Engineer: What surface does this nanobody cover on its target, a prophage protein from Lactococcus lactis?

The target sequence: MNEEKFNRIKRMFLKRLADNFWYDGQWKFSHTLKKNHQLAREQRSRVTQALRRCVTSEIFPTANILKMLPDYFTAEELSDIAEARIVQEERLREEKRQHMKILGTVRSAKRQRLTNLMIEPKTEVTLPNGNAAEFISKTDGGNFIFKEIKNYTTHLLTEQEARWIVEGK

The starting nanobody: QVQLQESGGGLVQPGGSLRLSCAASGSITSNNIVGWYRQAPGKQREPVAISLSPDRLSYAEPVKGRFTISRDNAQNKVYLQMNSLKPEDTAVYYCWLIDDDKRTKSWGQGTQVTVSS

Folding the sequences together gives this model.
């Protein structure tokens, strides 16, 4: 599945949820599921929570959630959604794997407790995965945000991790 | 990953019937999504029928009322009953299965259906 098709399926899915569940300026998942599908309260709560995550995080539903929805989708759309979920889960797993490689590399560096790390805005670095990234900002919690220049992946690093990337070789 | 093998295709006259069968090498559970696709010469593969669960079925518009998907999870089989066949139903028919827990999609090798006078 190519990127353009994946994004079309995502837009179709999110639009279909809005068409069927957005009323009076708010999401009506629980009300609509009760009215149209008469789910038991516990099941209705689970589906409502799952759909809320779908719209807030732009993720595809599990097969167990999809089968509980009223008939809002064609056979082609159902098949597309199910396939797109597999693709999305593989992308998320790969992103997690790449993030863990970066953390593993940084943790092998010796930790120093000398001074707080200061990084100039827009400093460009090379991450341990070989990708170029730009320093964005430091959080109030003392972590450092980097964003990959090419694919825009955001990395939240500890001071020790950021120090290794900026100061260490 | 489940292996799938279709059977039951063949040559049939317009108005005739065929029943396609799909044997799975592993268990089919009520949480698996199963279905049938078809591909006519020179066209993209298109969905025909999908079973989200034994009780939640969906059909492509051209086949509604003529085709019925079913499954026998005890025998690990999926069926497509095709009635009132038309020349435009001529295609290679593929069985497919999604295991959402294992994040896999499996395809069969296909069975030819030809509807001709």
């Amino acid at each position: 599945m190519n990127e353009e098709k994946f994004n079309r399926i995502k837009r179709m899915f999110l639009k279909r949820l809005a068409d069927n569940f957005w009323y009076d300026g708010q999401w009506k998942f629980s009300h609509t599921l009760k009215k149209n599908h008469q789910l038991a309260r516990e099941q209705r709560s689970r589906v409502t929570q799952a759909l809320r995550r779908c719209v807030t995080s732009e993720i595809f539903p599990t097969a167990n959630i999809l089968k509980m929805l009223p008939d809002y989708f064609t056979a082609e759309e159902l098949s597309d959604i199910a396939e797109a979920r597999i693709v999305q889960e593989e992308r998320l797993r790969e992103e997690k794997r790449q993030h863990m490689k970066i953390l593993g590399t940084v943790r092998s560096a010796k930790r120093q407790r000398l001074t707080n790390l200061m990084i100039e805005p827009k400093t460009e670095v090379t991450l341990p995965n070989g990708n170029a990234a730009e320093f964005i900002s430091k959080t109030d919690g003392g972590n450092f945000i980097f964003k990959e220049i090419k694919n825009y992946t955001t990395h939240l690093l500890t001071e020790q991790e950021a120090r290794w990337i900026v100061e260490g070789k | 990953q489940v292996q799938l093998q279709e059977s039951g295709g063949g040559l049939v006259q317009p108005g005739g019937s065929l029943r396609l069968s799909c044997a799975a090498s592993g268990s089919i559970t009520s949480n698996n999504i199963v279905g049938w696709y078809r591909q006519a010469p020179g066209k993209q593969r298109e969905p025909v029928a999908i079973s989200l669960s034994p009780d939640r079925l969906s059909y492509a518009e051209p086949v509604k009322g003529r085709f019925t998907i079913s499954r026998d999870n005890a025998q690990n089989k999926v069926y497509l009953q095709m009635n009132s066949l038309k020349p435009e139903d001529t295609a290679v028919y593929y069985c497919w299965l999604i295991d959402d827990d294992k994040r896999t999609k499996s395809w069969g090798q296909g069975t030819q259906v030809t509807v001709s006078s």

Analyst: A mostly helical patch, from target Ala63 to Arg93. It mixes hydrophobic residues, such as Leu66, Ala82 and Ile86, with charged ones, such as Lys67, Glu83 and Arg85. The binder meets it with all three CDR loops and some framework. Numbering is sequential along each chain and follows no antibody scheme. All structures and binding effects here come from computation, not measurement.

Engineer: Before I put L52W on the order sheet, does it hurt binding?

Analyst: Yes, predicted binding suffers badly. Binder Leu52, in CDR2, rests against target Leu66, Lys67 and Leu78. With tryptophan, no reliable binding arrangement emerges. The double ring may simply not fit where leucine does.

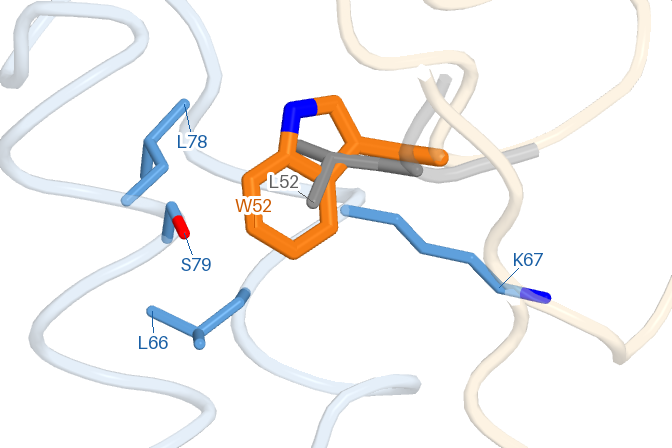
L52W beside target Leu66, Lys67, Leu78 and Ser79, with the old side chain gray, the new one orange and target residues blue. Here and below, any dashes link polar atoms that lie close in one sampled model; the description keeps to bonds found in a majority of the models.

Engineer: Does S58W make the binder stick better?

Analyst: No, it makes predicted binding much worse. Binder Ser58, in CDR2, touches target Ala75 and hydrogen-bonds to its backbone. The variant cannot be placed with confidence, which suggests there is little room so close to the target's main chain.

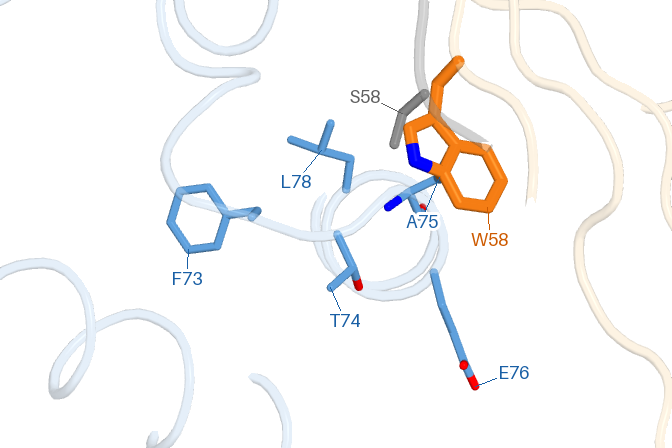
S58W with target Phe73, Thr74, Ala75, Glu76 and Leu78.

Engineer: Tell me if R56D compromises binding.

Analyst: Yes, severely, in the prediction. Binder Arg56, also in CDR2, lies against target Lys67 and hydrogen-bonds to the backbones of Lys67 and Leu69. The variant has no dependable pose. Aspartate cannot donate hydrogen bonds to backbone oxygens, and its negative charge may sit poorly beside them.

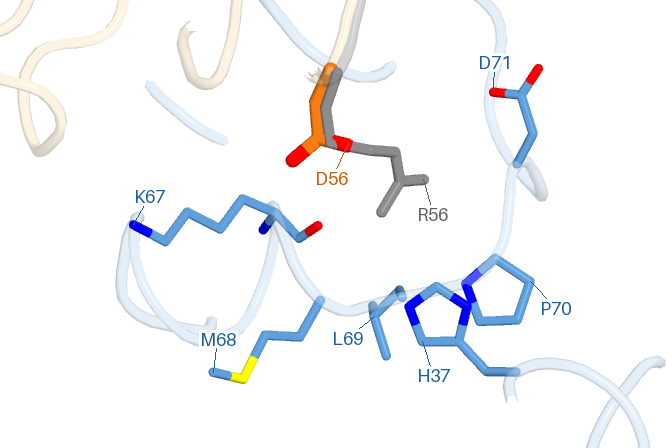
R56D laid onto the earlier design's pose, near target Lys67, Leu69, Pro70 and Asp71.

Engineer: What's the binding verdict on L52F?

Analyst: Unfavorable: far weaker predicted binding. Leucine's packing against target Leu66, Lys67 and Leu78 gives way to an uncertain complex. Phenylalanine is hydrophobic too, so I infer that shape matters here, and that a flat ring substitutes poorly for a branched chain.

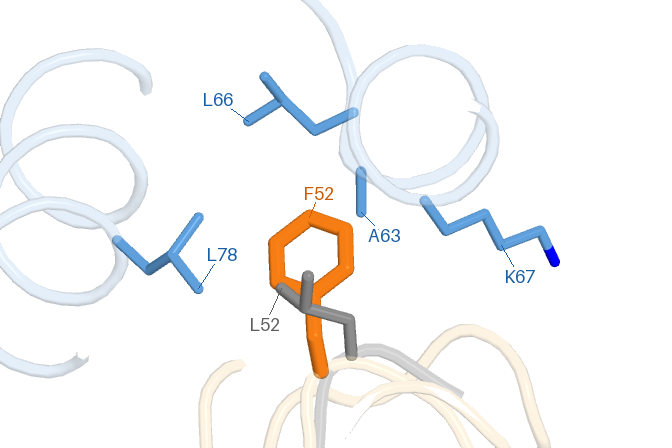
L52F among target Ala63, Leu66, Lys67 and Leu78.

Engineer: Assuming the S58Y variant were built, would it beat the running best?

Analyst: Probably not; it is predicted to fall short of the starting design. Serine's hydrogen bond to the target Ala75 backbone has no clear successor, since the variant's placement is unreliable. Tyrosine keeps a hydroxyl, but presumably holds it too far out to do the same job.

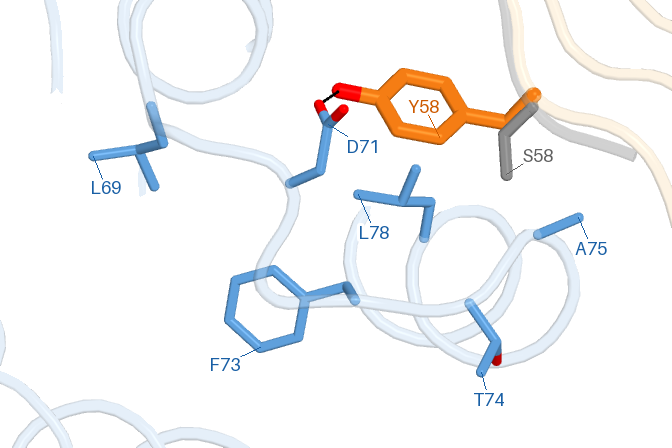
S58Y near target Phe73, Thr74, Ala75 and Leu78.

Engineer: Say we engineered R103E into the binder. Gain, loss, or no real change?

Analyst: A large predicted loss. Binder Arg103, in CDR3, contacts target Glu89 but also lies near the like-charged Arg93. Reversing the charge might seem a remedy, yet it yields no convincing complex. The target's Glu89 and Glu90 may repel glutamate more than its Arg93 attracts it.

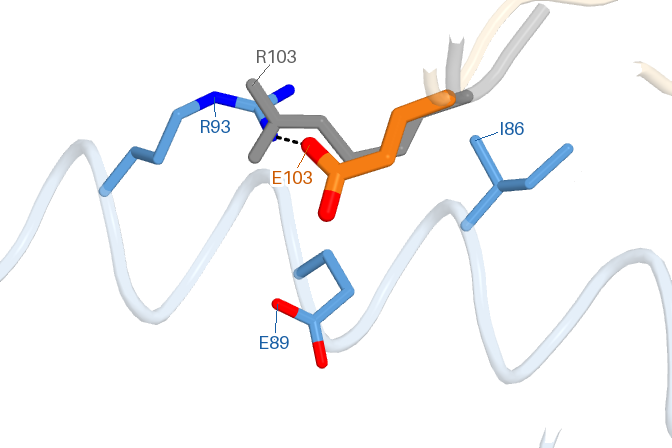
R103E with target Ile86, Glu89 and Arg93.

Engineer: Before I order I33L, does it hurt binding?

Analyst: Yes, modelled binding suffers. Binder Ile33, in CDR1, touches target Ala63, and so does leucine. Elsewhere, binder Asp100 stops packing against target Arg85. Moving the side chain's branch point brings no new partner and may unsettle the neighboring loop.

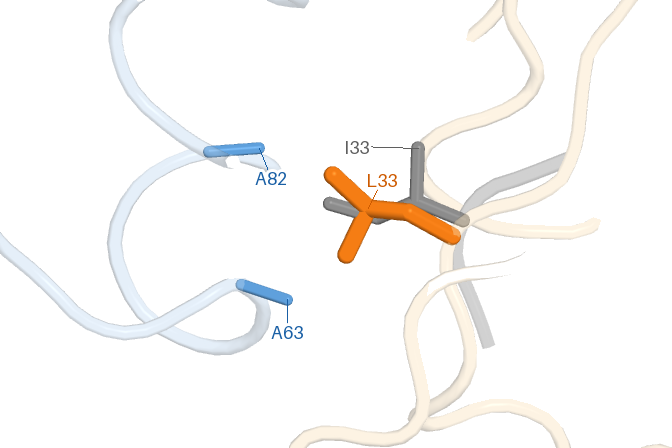
I33L beside target Ala63 and Ala82.

Engineer: In your view, does L52S make the binder stick better?

Analyst: No, binding is expected to be much worse. No trustworthy pose remains. Small, polar serine probably cannot cover the surface that leucine buries on target Leu66, Lys67 and Leu78.

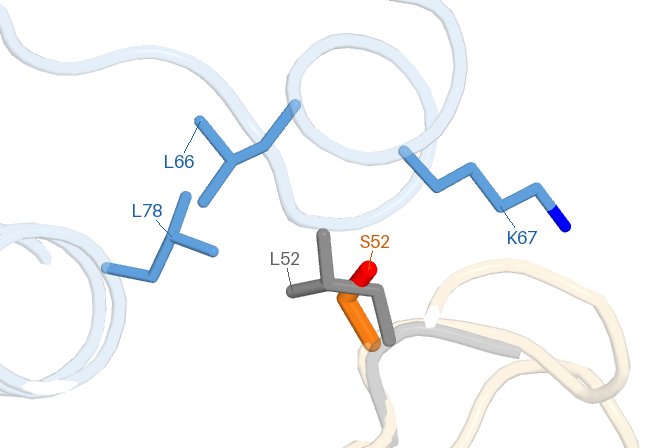
L52S overlaid on the earlier design's pose, with target Leu66, Lys67 and Leu78.

Engineer: Tell me if S53D compromises binding.

Analyst: Yes, predicted binding weakens. Binder Ser53, in CDR2, only grazes target Lys67, whereas aspartate settles against it. An acid beside a lysine looks attractive, so the contacts don't explain this round.

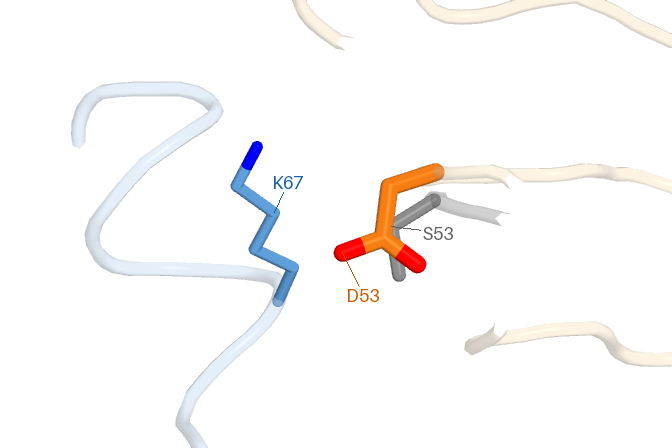
S53D next to target Lys67.

Engineer: What's the verdict on R56S?

Analyst: Favorable: stronger predicted binding. Serine gives up arginine's hydrogen bond to target Leu69 but still touches Lys67 and bonds to its backbone. Binder Leu52 also gains contact with target Pro70, and binder Ile98 with target Glu83. A compact hydrogen-bond donor may let the surfaces settle together. R56S is carried forward in the running best.

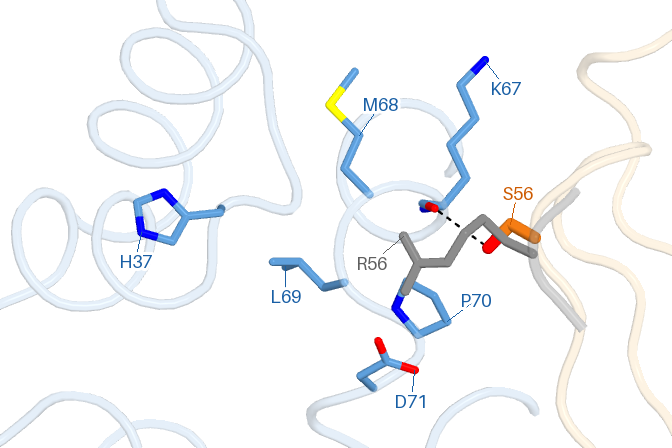
R56S near target Lys67, Leu69, Pro70 and Asp71.

Engineer: If K105Y were built on top of that, would it beat the running best?

Analyst: Probably not; it falls far short in the prediction. Binder Lys105, in CDR3, forms a salt bridge with target Glu83. Neutral tyrosine cannot replace that pairing, which may be why the variant finds no well-defined position on the target.

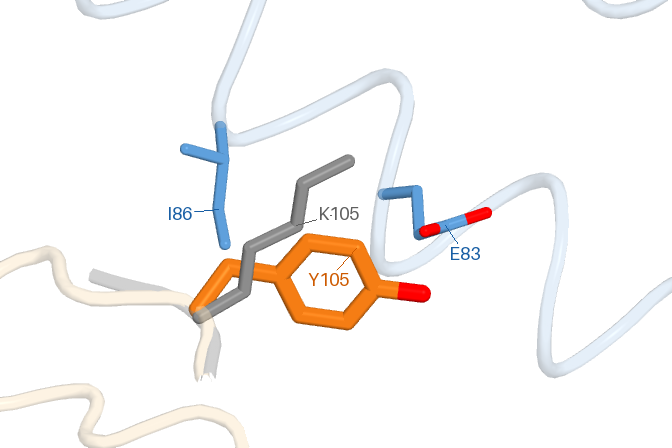
K105Y placed on the earlier design's pose, beside target Glu83 and Ile86.

Engineer: Say we introduced L52A. Gain, loss, or no real change?

Analyst: A heavy loss in computed binding. Binder Leu52 now touches target Leu66, Lys67, Pro70 and Leu78, while the alanine variant has no credible pose. Alanine is nonpolar, but its lone methyl is probably too short to span that patch.

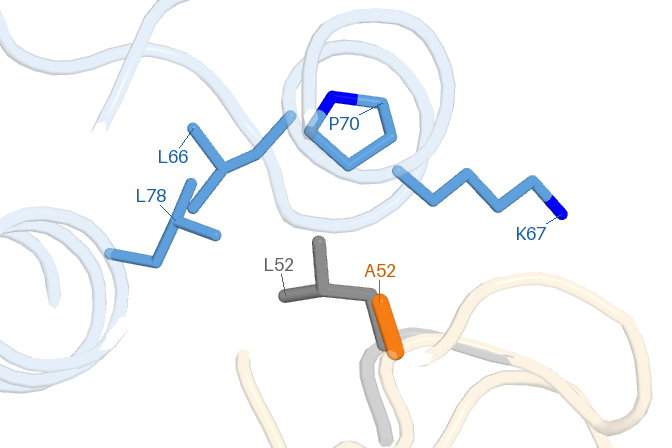
L52A laid onto the earlier design's pose, with target Leu66, Lys67, Pro70 and Leu78.

Engineer: Before I33F goes on the order sheet, does it hurt binding?

Analyst: No, it is actually predicted to help. Where isoleucine touches only target Ala63, phenylalanine also reaches Leu66, Lys67 and Ala82. The ring seems to fill space that neither isoleucine nor leucine covers.

Relative to the running best, the binder's Ser30 backbone and Asn31 gain hydrogen bonds to target Lys67, and binder Trp96 gains one to target Glu83. In exchange, binder Leu52 leaves target Pro70, and binder Asp100 loses its bond to the target Ala63 backbone. I33F joins R56S.

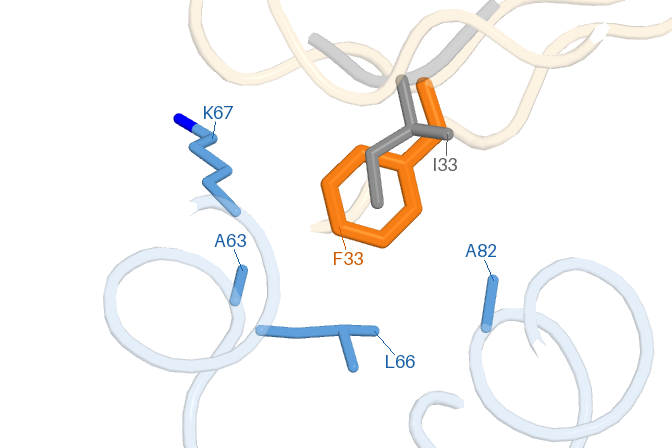
I33F among target Ala63, Leu66, Lys67 and Ala82.

Engineer: Does W96Y make the binder hold on better?

Analyst: No, it makes modelled binding far worse. Binder Trp96, in CDR3, lies across target Ser79, Ala82 and Glu83 and hydrogen-bonds to that glutamate. With tyrosine, the pose becomes uncertain. The smaller ring probably cannot supply both the coverage and the bond geometry.

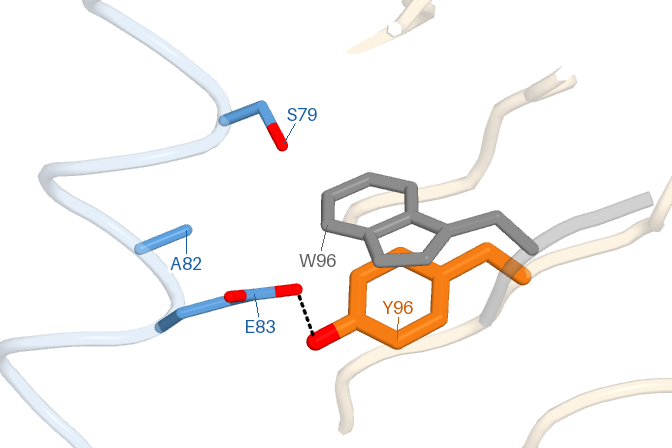
W96Y with target Ser79, Ala82 and Glu83.

Engineer: Tell me if D100N compromises binding.

Analyst: It doesn't; predicted binding strengthens. Binder Asp100, in CDR3, touches target Ala63 and forms a salt bridge with Arg85. Asparagine keeps the first contact and hydrogen-bonds to Arg85 instead, while binder Asn31 loses its bond to target Lys67. The contacts alone don't explain the gain, though a neutral amide may cost less to pull out of water. D100N is kept alongside I33F/R56S.

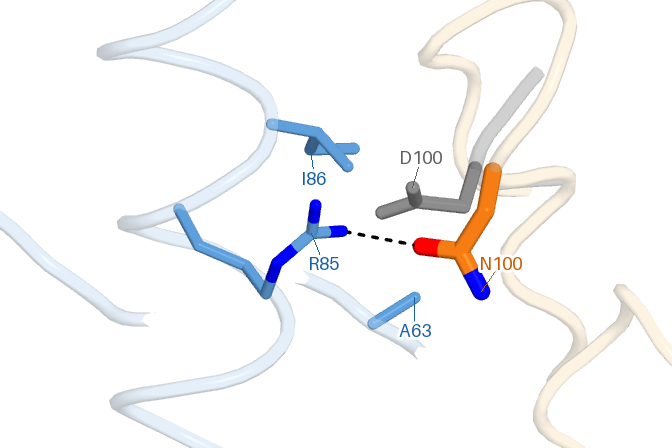
D100N beside target Ala63, Arg85 and Ile86.

Engineer: What's the binding verdict on L52G?

Analyst: Unfavorable: much weaker computed binding. In the running best, binder Leu52 sits against target Leu66 and Lys67; with glycine, the complex is poorly defined. Losing the side chain removes that packing and may also loosen CDR2.

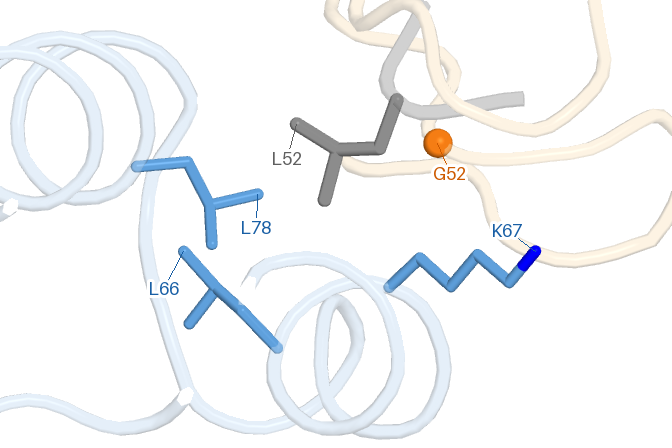
L52G near target Leu66, Lys67 and Leu78.

Engineer: Assuming S56M were built, would it beat the running best?

Analyst: Probably not; it is expected to fall far short. Methionine touches target Pro70 but gives up serine's contact and backbone hydrogen bond with Lys67. Arginine and serine can donate such a bond, while aspartate and methionine cannot, so this position appears to need a donor.

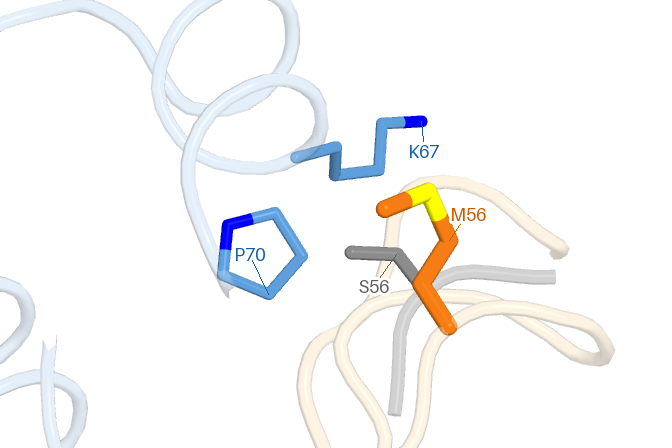
S56M with target Lys67 and Pro70.

Engineer: Say we engineered in L52D. Gain, loss, or no real change?

Analyst: Loss, and a large one, as modelled. The variant has no reliable placement. Aspartate would put a charge where leucine covers target Leu66 and part of Lys67, and burying it probably costs more than the nearby lysine repays.

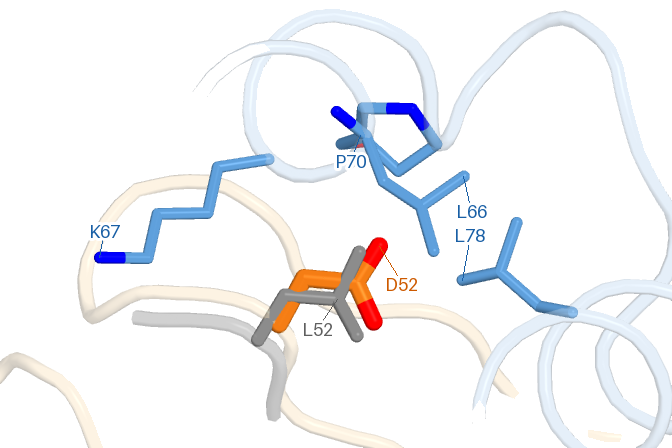
L52D overlaid on the earlier design's pose, near target Leu66, Lys67, Pro70 and Leu78.

Engineer: Which design comes out best overall?

Analyst: I33F/R56S/D100N. It is predicted to bind far better than the starting design, and its interface is modelled with confidence.

Its sequence: QVQLQESGGGLVQPGGSLRLSCAASGSITSNNFVGWYRQAPGKQREPVAISLSPDSLSYAEPVKGRFTISRDNAQNKVYLQMNSLKPEDTAVYYCWLIDNDKRTKSWGQGTQVTVSS

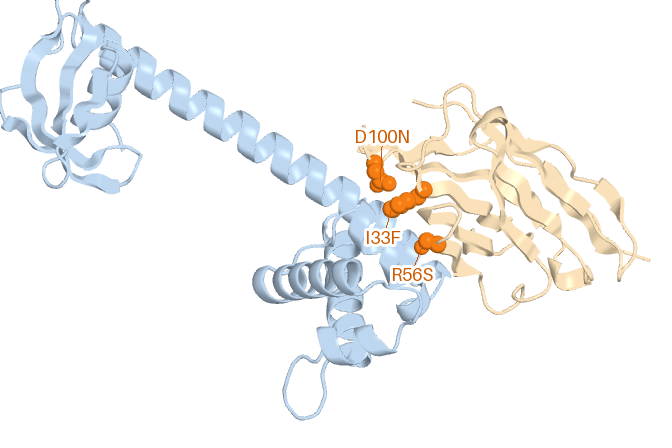
The whole final complex, with the target pale blue, the binder pale orange and the I33F/R56S/D100N side chains as orange spheres.

Engineer: So what does this target want from a binder?

Analyst: Around target Ala63, Leu66 and Lys67, the predictions favor closely fitted hydrophobic side chains: phenylalanine at binder position 33 and leucine at 52. Every replacement tried at 52, whether larger, smaller or charged, fares far worse. Against the target backbone at Lys67 and Ala75, they favor small hydrogen-bond donors, binder Ser56 and Ser58.

In CDR3, they favor neutral Asn100 facing target Arg85, the broad ring of Trp96 and the positive charge of Lys105 at target Glu83, and Arg103 beside target Glu89 and Glu90. Binder Ser30, Tyr37, Pro47, Ile50 and Ile98 also make contact, but no round tests them.

The predictions argue against leucine at binder position 33, aspartate or methionine at 56, bulky rings at 58, and tyrosine at 96 or 105. They also disfavor acids at 53 and 103, even with a positive target residue nearby.